Engineering a nanobody against a PqqD family chaperone

The target was a PqqD family peptide modification chaperone from Niveispirillum sp. SYP-B3756. Its binding site combined loops and strands bearing hydrophobic side chains with acidic residues in and around a helix. All structures and binding outcomes described here were computed rather than measured.

Target sequence: MFLLQTGAIMTITSETRISQASPPPLFSEVDDEVVMLDVISGCYYNLDPVGSDIWKRLQNVMSVGELCAALQRDYNADAETIQHDVIPWLDQMLERDLIIIIN

Starting nanobody sequence: EVQLVESGGGQVETGGSLRLSCQASGSIFLIKAMAWFRQRPGKEREFVATILMETDKTTYGSSVKGRFTISRDNAKSTVYLQMNSLKPEDTAVYYCYARMRGRQSWGQGTQVTVSS

Co-folded model of the target and the binder:
Amino acid sequence: MFLLQTGAIMTITSETRISQASPPPLFSEVDDEVVMLDVISGCYYNLDPVGSDIWKRLQNVMSVGELCAALQRDYNADAETIQHDVIPWLDQMLERDLIIIIN
Amino acid sequence: EVQLVESGGGQVETGGSLRLSCQASGSIFLIKAMAWFRQRPGKEREFVATILMETDKTTYGSSVKGRFTISRDNAKSTVYLQMNSLKPEDTAVYYCYARMRGRQSWGQGTQVTVSS
């Protein structure tokens, strides 16, 4: 039997590179919100419009810094607000295995 | 880091059976799930089967349910795919996959060819 362990808490930095898991979960878009099924876990997820936008950008690998800069520009928001909102959202997506870190 | 090595592929006649193996090495204690995917000629990689490490819950793609069985041998850090009642449409490169928190690993693939 494989043993499951939790490692040290992982810190997301501006240099952390991320993308959608590959292959991505099955998904569709309803009224600018993404609905997903992860066939590995069997779980369903729904992203709000901002989360759905971020999800679609992550079809390609981006650093967290690049993502935040693009969002600051596109939503006309300051860096502190973006980082405050985006970092916890990315952590949830990592916990749900919907995105991956690329080394 | 997790490395995956598949073996057991080959050629078999319609109706035959094969057993694929995937041996994991490296940080194997971090693996949350193991799975098999396949890529048929001219098609995208598709889900075949998965096993969750914590619960041993298994799930199968609809085209293989009832014919394929995923299992594991903890002592060898190995996951198997038993493929029975094989059909020509099962011809594909079969890939082993491991999921860790925020990371994933793929094997190099093993060819399965089912002849008429």

Residues are numbered sequentially along each chain, not by an antibody scheme. Initially, binder Phe37, Thr50, Leu52, Tyr97 and Arg99 surrounded target Ile40. The binder's CDR3 loop also reached target Asp38, Asp91, Glu95, Asp97, Ile100 and Ile101. Each design was made from the best one so far, the current lead.

As a result of Arg103Tyr/Gln104Arg, predicted affinity rose over that of the starting nanobody. Binder Tyr103 gave up the arginine's hydrogen bonds to target Asn103 and the Ile101 backbone, but rested against Met10 as well as Ile101, a nonpolar surface suited to a ring. Binder Arg104 preserved contact with target Ile100 and hydrogen-bonded to the backbone of Asp97 instead of Ser22. Either substitution could have helped, and both were carried forward.

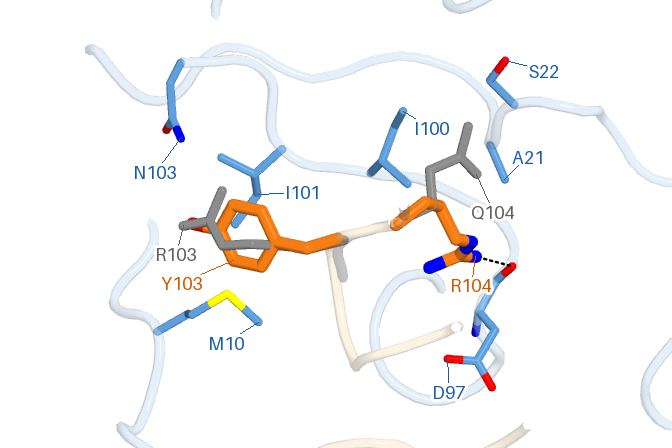
Arg103Tyr/Gln104Arg near target Met10, Ser22, Asp97, Ile100 and Ile101, with old side chains gray, new ones orange and target residues blue. Each close-up shows one of several predicted models, with close polar atoms joined by dashes; the discussion ignores those that don't recur across predictions.

Under Thr59Tyr/Tyr97Asn, the predicted interface became much weaker than the current lead's. Binder Thr59 had only grazed target Val39, while Tyr97 lay against target Pro23. No reliable binding geometry emerged, so a cost from losing the ring at 97 could only be inferred.

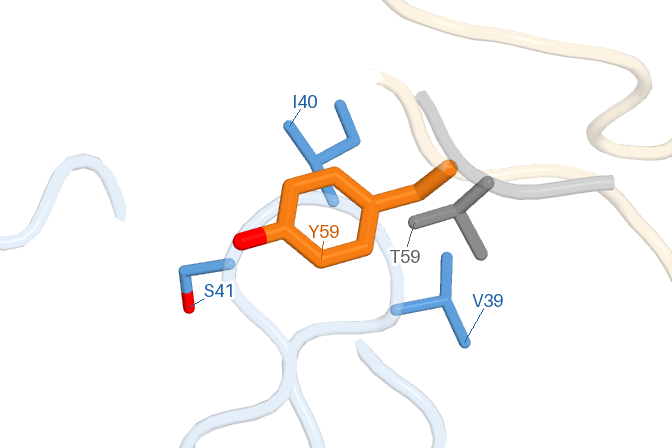
Thr59Tyr beside target Val39, Ile40 and Ser41.

When Thr50Gln/Arg101His was modeled, the complex was strongly destabilized, and the nanobody's placement was uncertain. Binder Thr50 had touched target Ile40, and Arg101 had formed salt bridges with target Asp91 and Glu95 while lying against Met10 and Leu94. Histidine, shorter and mostly uncharged, probably matched those acids poorly.

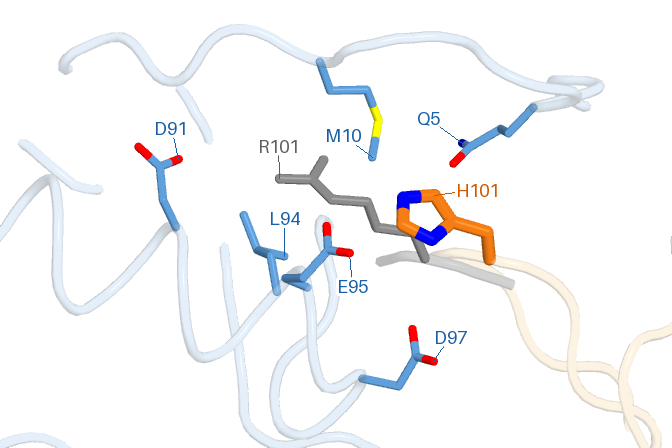
Arg101His near target Met10, Asp91, Leu94 and Glu95.

With Thr50Trp/Arg101Lys, much of the predicted affinity was lost, and no dependable structure resulted. Lysine retained the charge facing target Asp91 and Glu95, but lacked arginine's broad guanidinium group. Tryptophan may also have crowded target Ile40, leaving open whether lysine alone would have served.

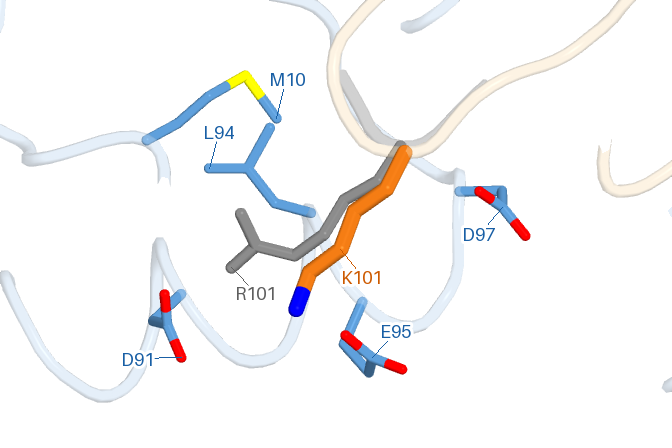
Arg101Lys superimposed on the earlier pose, near target Asp91, Leu94 and Glu95.

Under Leu52Phe/Tyr103Phe, the computed interface became weaker. Binder Phe52 added target Ser41 to its Ile40 contact, and Phe103 still met target Met10 and Ile101. Elsewhere, binder Thr59 gained a hydrogen bond to the target Ile40 backbone, while Arg101 lost contact with target Met10. These mixed changes did not clearly explain the decline.

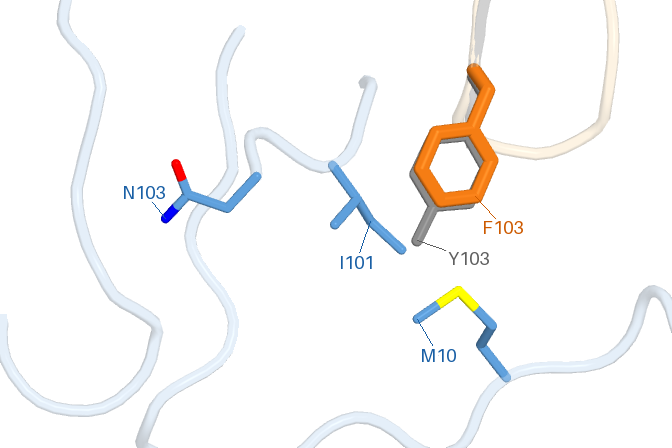
Tyr103Phe beside target Met10, Ile101 and Asn103.

Modeling Tyr103Asn/Arg104Asp gave a greatly destabilized complex. Binder position 103 lost its packing against target Met10 and Ile101, position 104 lost its hydrogen bond to the target Asp97 backbone, and both new residues merely brushed target Ile100. Short polar side chains probably covered this nonpolar surface poorly, and aspartate brought negative charge toward an acidic site.

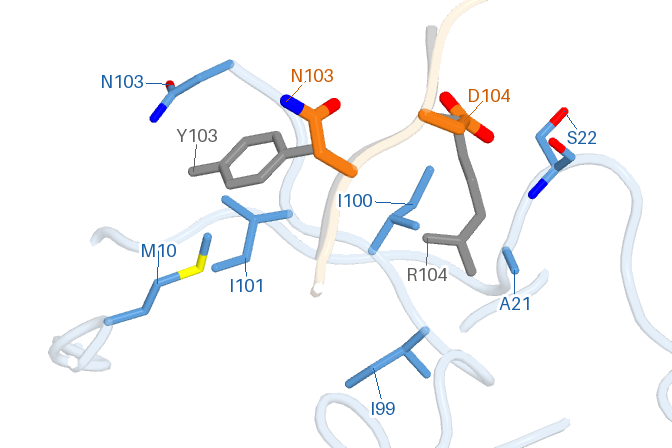
Tyr103Asn/Arg104Asp near target Met10, Ser22, Ile100 and Ile101.

As a result of Leu52Phe/Arg101Asn, predicted affinity fell sharply. Binder Phe52 again reached target Ile40 and Ser41, but Asn101 retained only the contact with target Met10, losing Leu94 and the salt bridges to Asp91 and Glu95. The earlier Phe52 design had suffered less, which suggested that removing the arginine was costly, even though binder Arg99 gained a salt bridge to target Asp97.

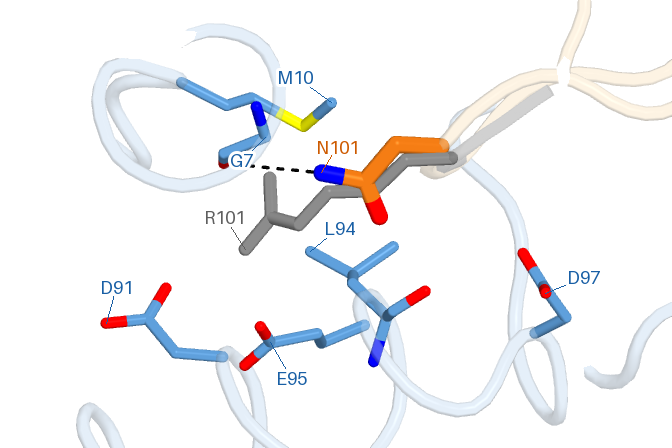
Arg101Asn near target Met10, Asp91, Leu94 and Glu95.

Under Thr50Tyr/Leu52Phe, the predicted interface became far weaker, and its geometry was unresolved. Both original side chains had touched target Ile40. Two aromatic rings may have demanded more room than its closely surrounded side chain allowed.

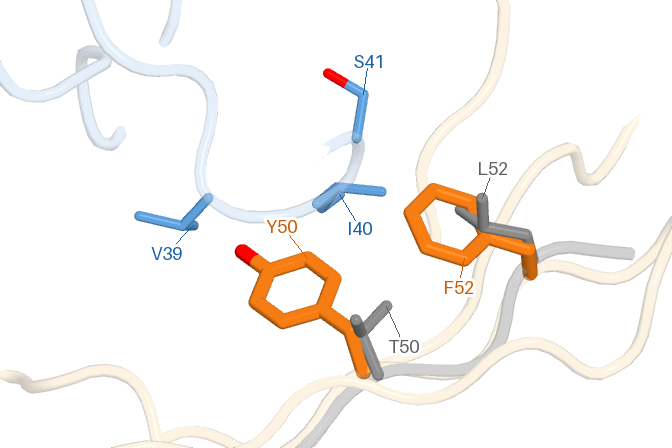
Thr50Tyr/Leu52Phe beside target Val39, Ile40 and Ser41.

When Arg99Met/Arg101Met was modeled, the complex was severely destabilized, with no trustworthy arrangement of the partners. Binder Arg99 had paired with target Asp38, and Arg101 with target Asp91 and Glu95. Methionine could imitate arginine's nonpolar stem but not its charge, a plausible reason for the loss.

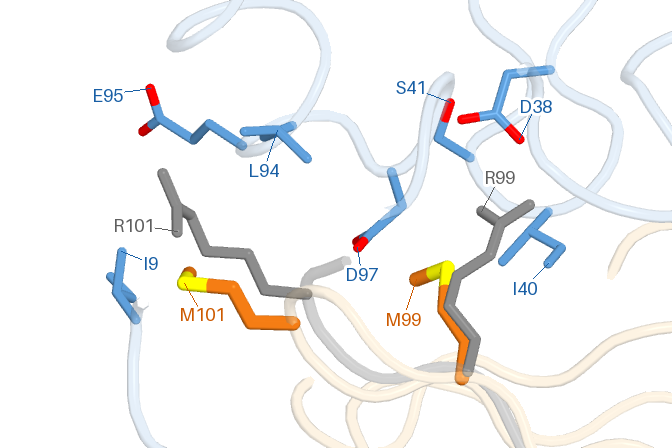
Arg99Met/Arg101Met near target Asp38, Ile40, Leu94, Glu95 and Asp97.

Tyr97Leu/Arg101Val brought a large loss of predicted affinity. It removed both the ring that met target Pro23 and the charge that engaged target Asp91 and Glu95. The smaller aliphatic residues presumably filled neither role, although the model was too uncertain to show their contacts.

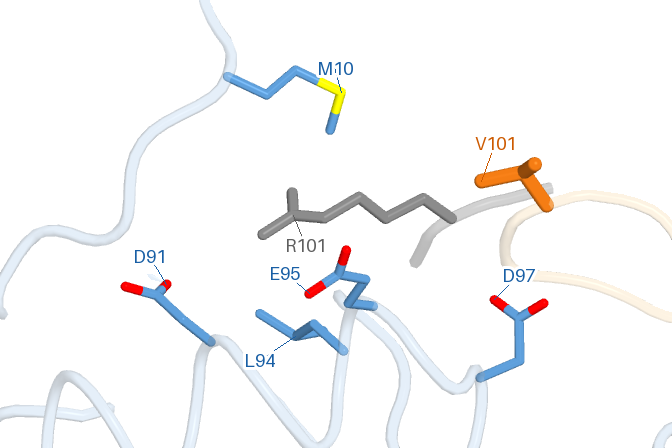
Arg101Val near target Met10, Asp91, Leu94 and Glu95.

Under Tyr97Ile/Gly102Ile, the computed interface weakened greatly, and the binder could not be placed reliably. Binder Tyr97 had contacted target Pro23, while Gly102 had made a backbone-to-backbone hydrogen bond with target Ile101. A side chain at 102 may have obstructed that close approach.

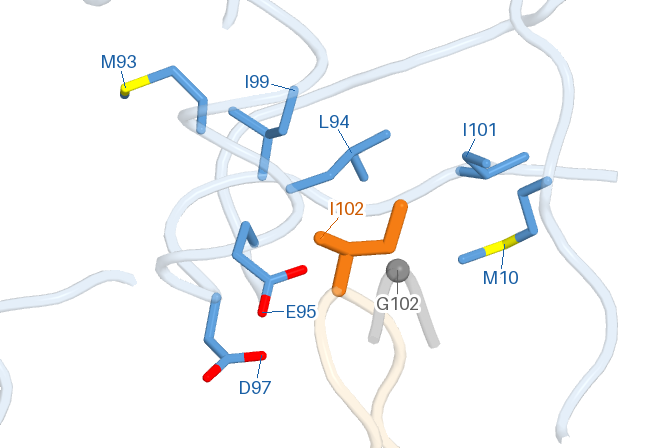
Gly102Ile superimposed on the earlier pose, near target Met10, Leu94, Ile99 and Ile101.

When Thr50Ala/Lys57Ser was modeled, the complex was stabilized. Binder Ala50 still touched target Ile40, whereas Ser57 had no persistent partner in place of lysine's glancing contact with target Ser41. Binder Thr59 now hydrogen-bonded to the backbone of target Val39 and Ile40, perhaps because smaller neighbors let that loop settle closer. This design became the current lead.

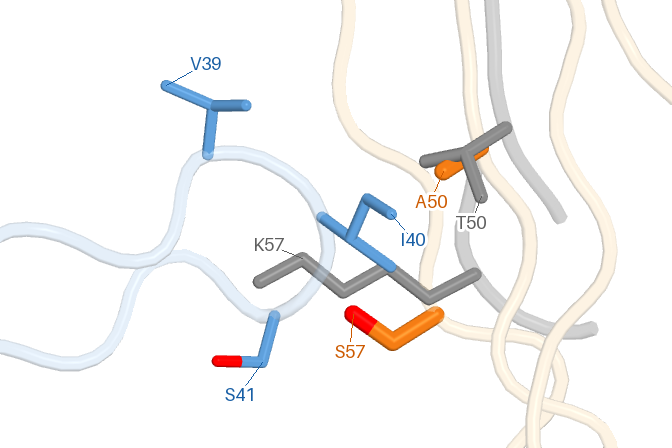
Thr50Ala/Lys57Ser beside target Val39, Ile40 and Ser41.

As a result of Leu52Tyr/Tyr97Lys, predicted affinity dropped steeply. Binder Tyr52 kept the contacts with target Ile40 and Ser41, while Lys97 traded packing against target Pro23 for a salt bridge with target Asp97. The nanobody shifted: its Phe37 also left Pro23, and its Lys32 switched salt bridges from target Asp97 to Glu95. New hydrogen bonds to the backbone of target Met10 and Leu94 apparently did not compensate for the disturbed fit.

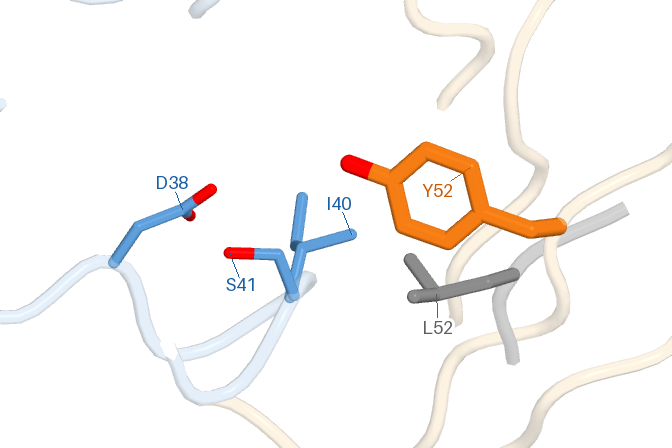
Leu52Tyr beside target Asp38, Ile40 and Ser41.

Under Leu52Ser/Tyr103Arg, the predicted interface became weaker. Binder Ser52 lost leucine's packing against target Ile40 and Ser41. In the current lead, Tyr103 only skimmed target Ile100, and arginine made similarly marginal contacts, so the lost packing at 52 seemed the likelier cause.

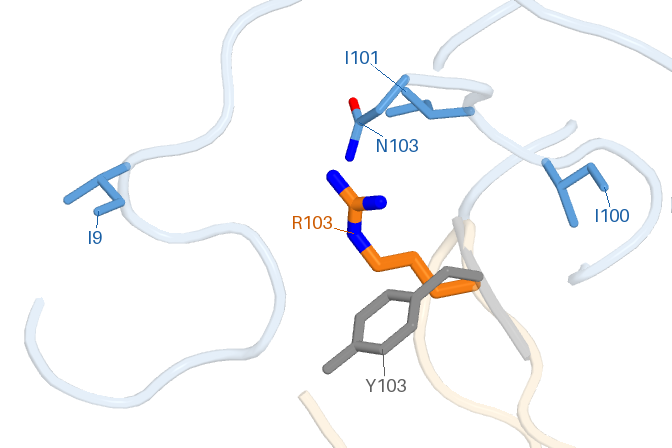
Tyr103Arg near target Ile9, Ile100, Ile101 and Asn103.

Modeling Leu30Ser/Ala50Leu left the complex much less stable and its structure in doubt. Binder Leu30 had scarcely reached target Gln5, whereas Ala50 sat directly against target Ile40. Crowding by leucine would fit the other designs that enlarged position 50, even though this replacement was wholly nonpolar.

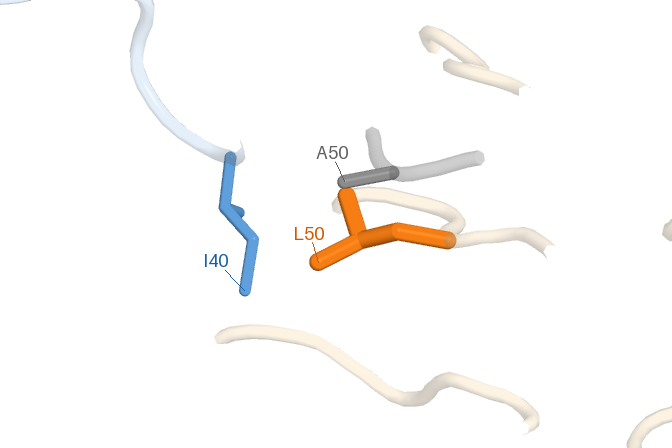
Ala50Leu beside target Ile40.

With Ala33Phe/Gly102Arg, expected affinity was greatly reduced, and no convincing binding mode was found. Binder Ala33 had lightly touched target Ile40, and Gly102 had bonded to the target Ile101 backbone. Added bulk at either position could have held the partners apart.

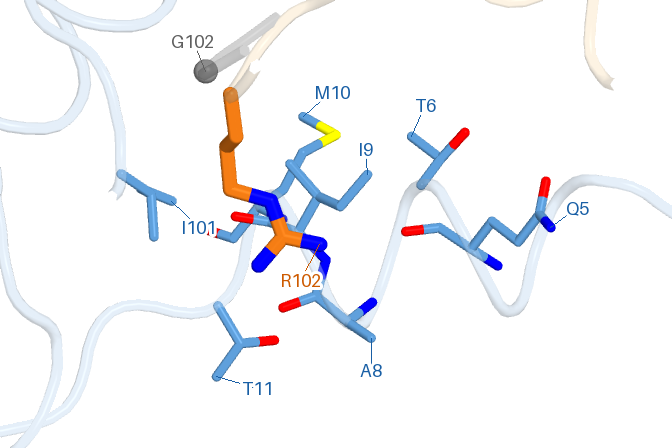
Gly102Arg superimposed on the earlier pose, near target Gln5, Thr6, Met10 and Ile101.

Under Gly102Ser/Tyr103Asp, the modeled interface became far weaker and too uncertain for contacts to be assigned. Even serine may have disturbed the backbone pairing with target Ile101. However, aspartate also put a negative charge where tyrosine had grazed target Ile100, and the effects could not be separated.

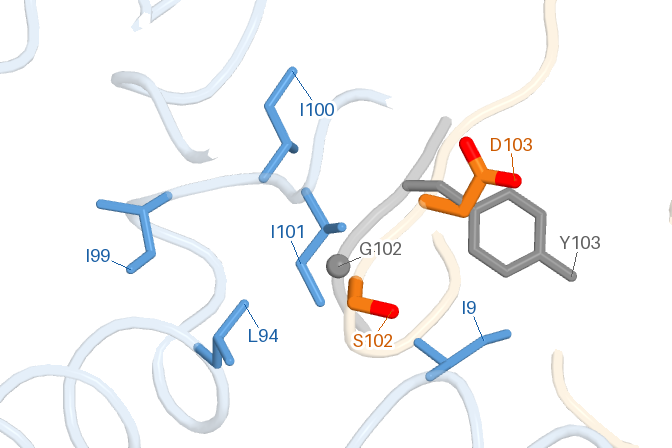
Gly102Ser/Tyr103Asp superimposed on the earlier pose, near target Leu94, Ile99, Ile100 and Ile101.

When Thr59Trp/Tyr97Val was modeled, the complex was strongly destabilized and lacked a well-defined orientation. Binder Thr59 had hydrogen-bonded to the backbone of target Val39 and Ile40, and Tyr97 had spanned target Pro23 and Ile40. Tryptophan was probably too bulky for the first role, and valine too small for the second.

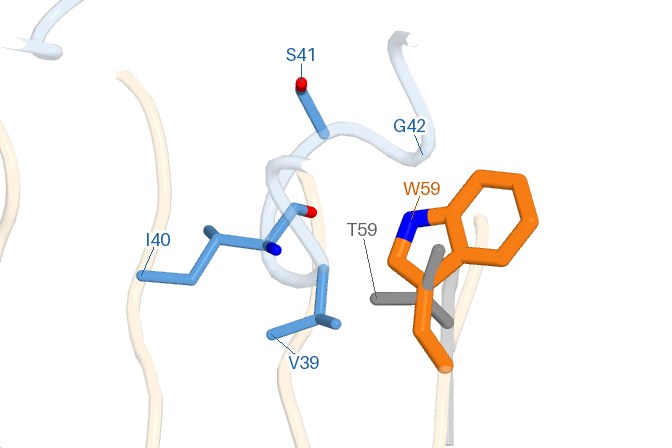
Thr59Trp beside target Val39, Ile40, Ser41 and Gly42.

As a result of Phe29Ser/Lys32Arg, predicted affinity was gained. Binder Ser29 gave up only a faint contact with target Phe2. Binder Arg32 kept lysine's packing and salt bridge with target Asp97 and its hydrogen bond to the Glu95 backbone, while adding a salt bridge to Glu95. The guanidinium group's reach across both acids was a plausible explanation, although neither substitution was tested alone. Both were retained.

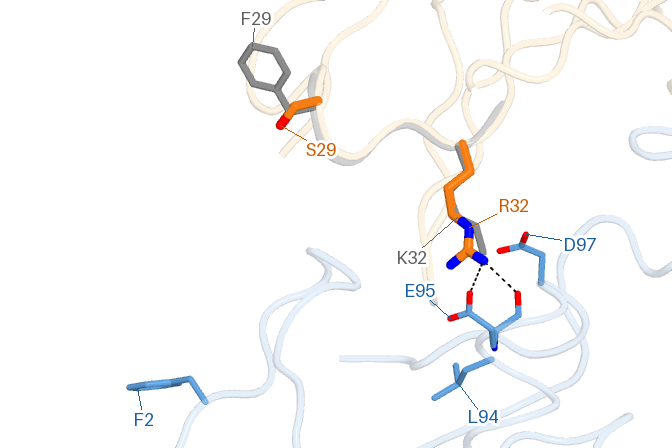
Phe29Ser/Lys32Arg near target Phe2, Leu94, Glu95 and Asp97.

The best design overall thus carried Phe29Ser/Lys32Arg/Thr50Ala/Lys57Ser/Arg103Tyr/Gln104Arg. It was predicted to bind far better than the starting nanobody, and its interface was modeled with confidence.

Final sequence: EVQLVESGGGQVETGGSLRLSCQASGSISLIRAMAWFRQRPGKEREFVAAILMETDSTTYGSSVKGRFTISRDNAKSTVYLQMNSLKPEDTAVYYCYARMRGYRSWGQGTQVTVSS

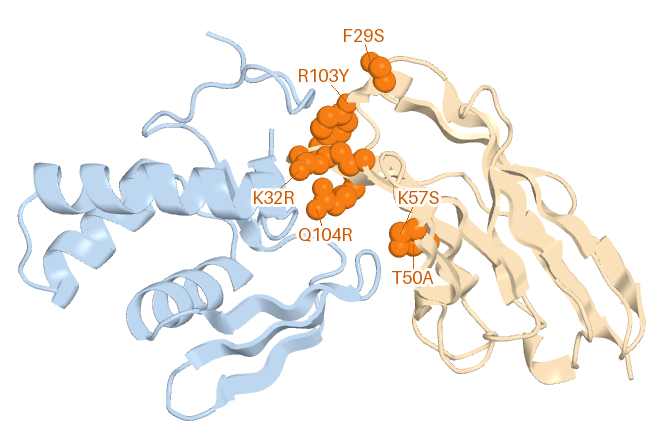
The whole final complex, with the target pale blue, the binder pale orange and side chains that differ from the start as orange spheres.

The predictions favored a binder that fitted closely around target Ile40 and covered nearby Val39 and Pro23. On the binder, this meant aromatic residues at 37, 47 and 97, a small residue at 50, leucine at 52, and threonine at 59 to bond with the target backbone. They also favored arginines opposite the acids: binder 32 for target Glu95 and Asp97, binder 99 for target Asp38, and binder 101 for target Asp91 and Glu95. Along the target strand, binder Gly102 paired with the Ile101 backbone, and Arg104 lay against target Ile100 while bonding to the Asp97 backbone. Binder Tyr103 was retained, but its packing did not persist.

Because substitutions came in pairs, these individual preferences remained inferences. Taken together, the predictions argued against bulk at binder 50 or 59, adding a side chain at 102, removing the ring at 97, replacing Leu52, Arg99 or Arg101, and placing acidic residues at 103 or 104.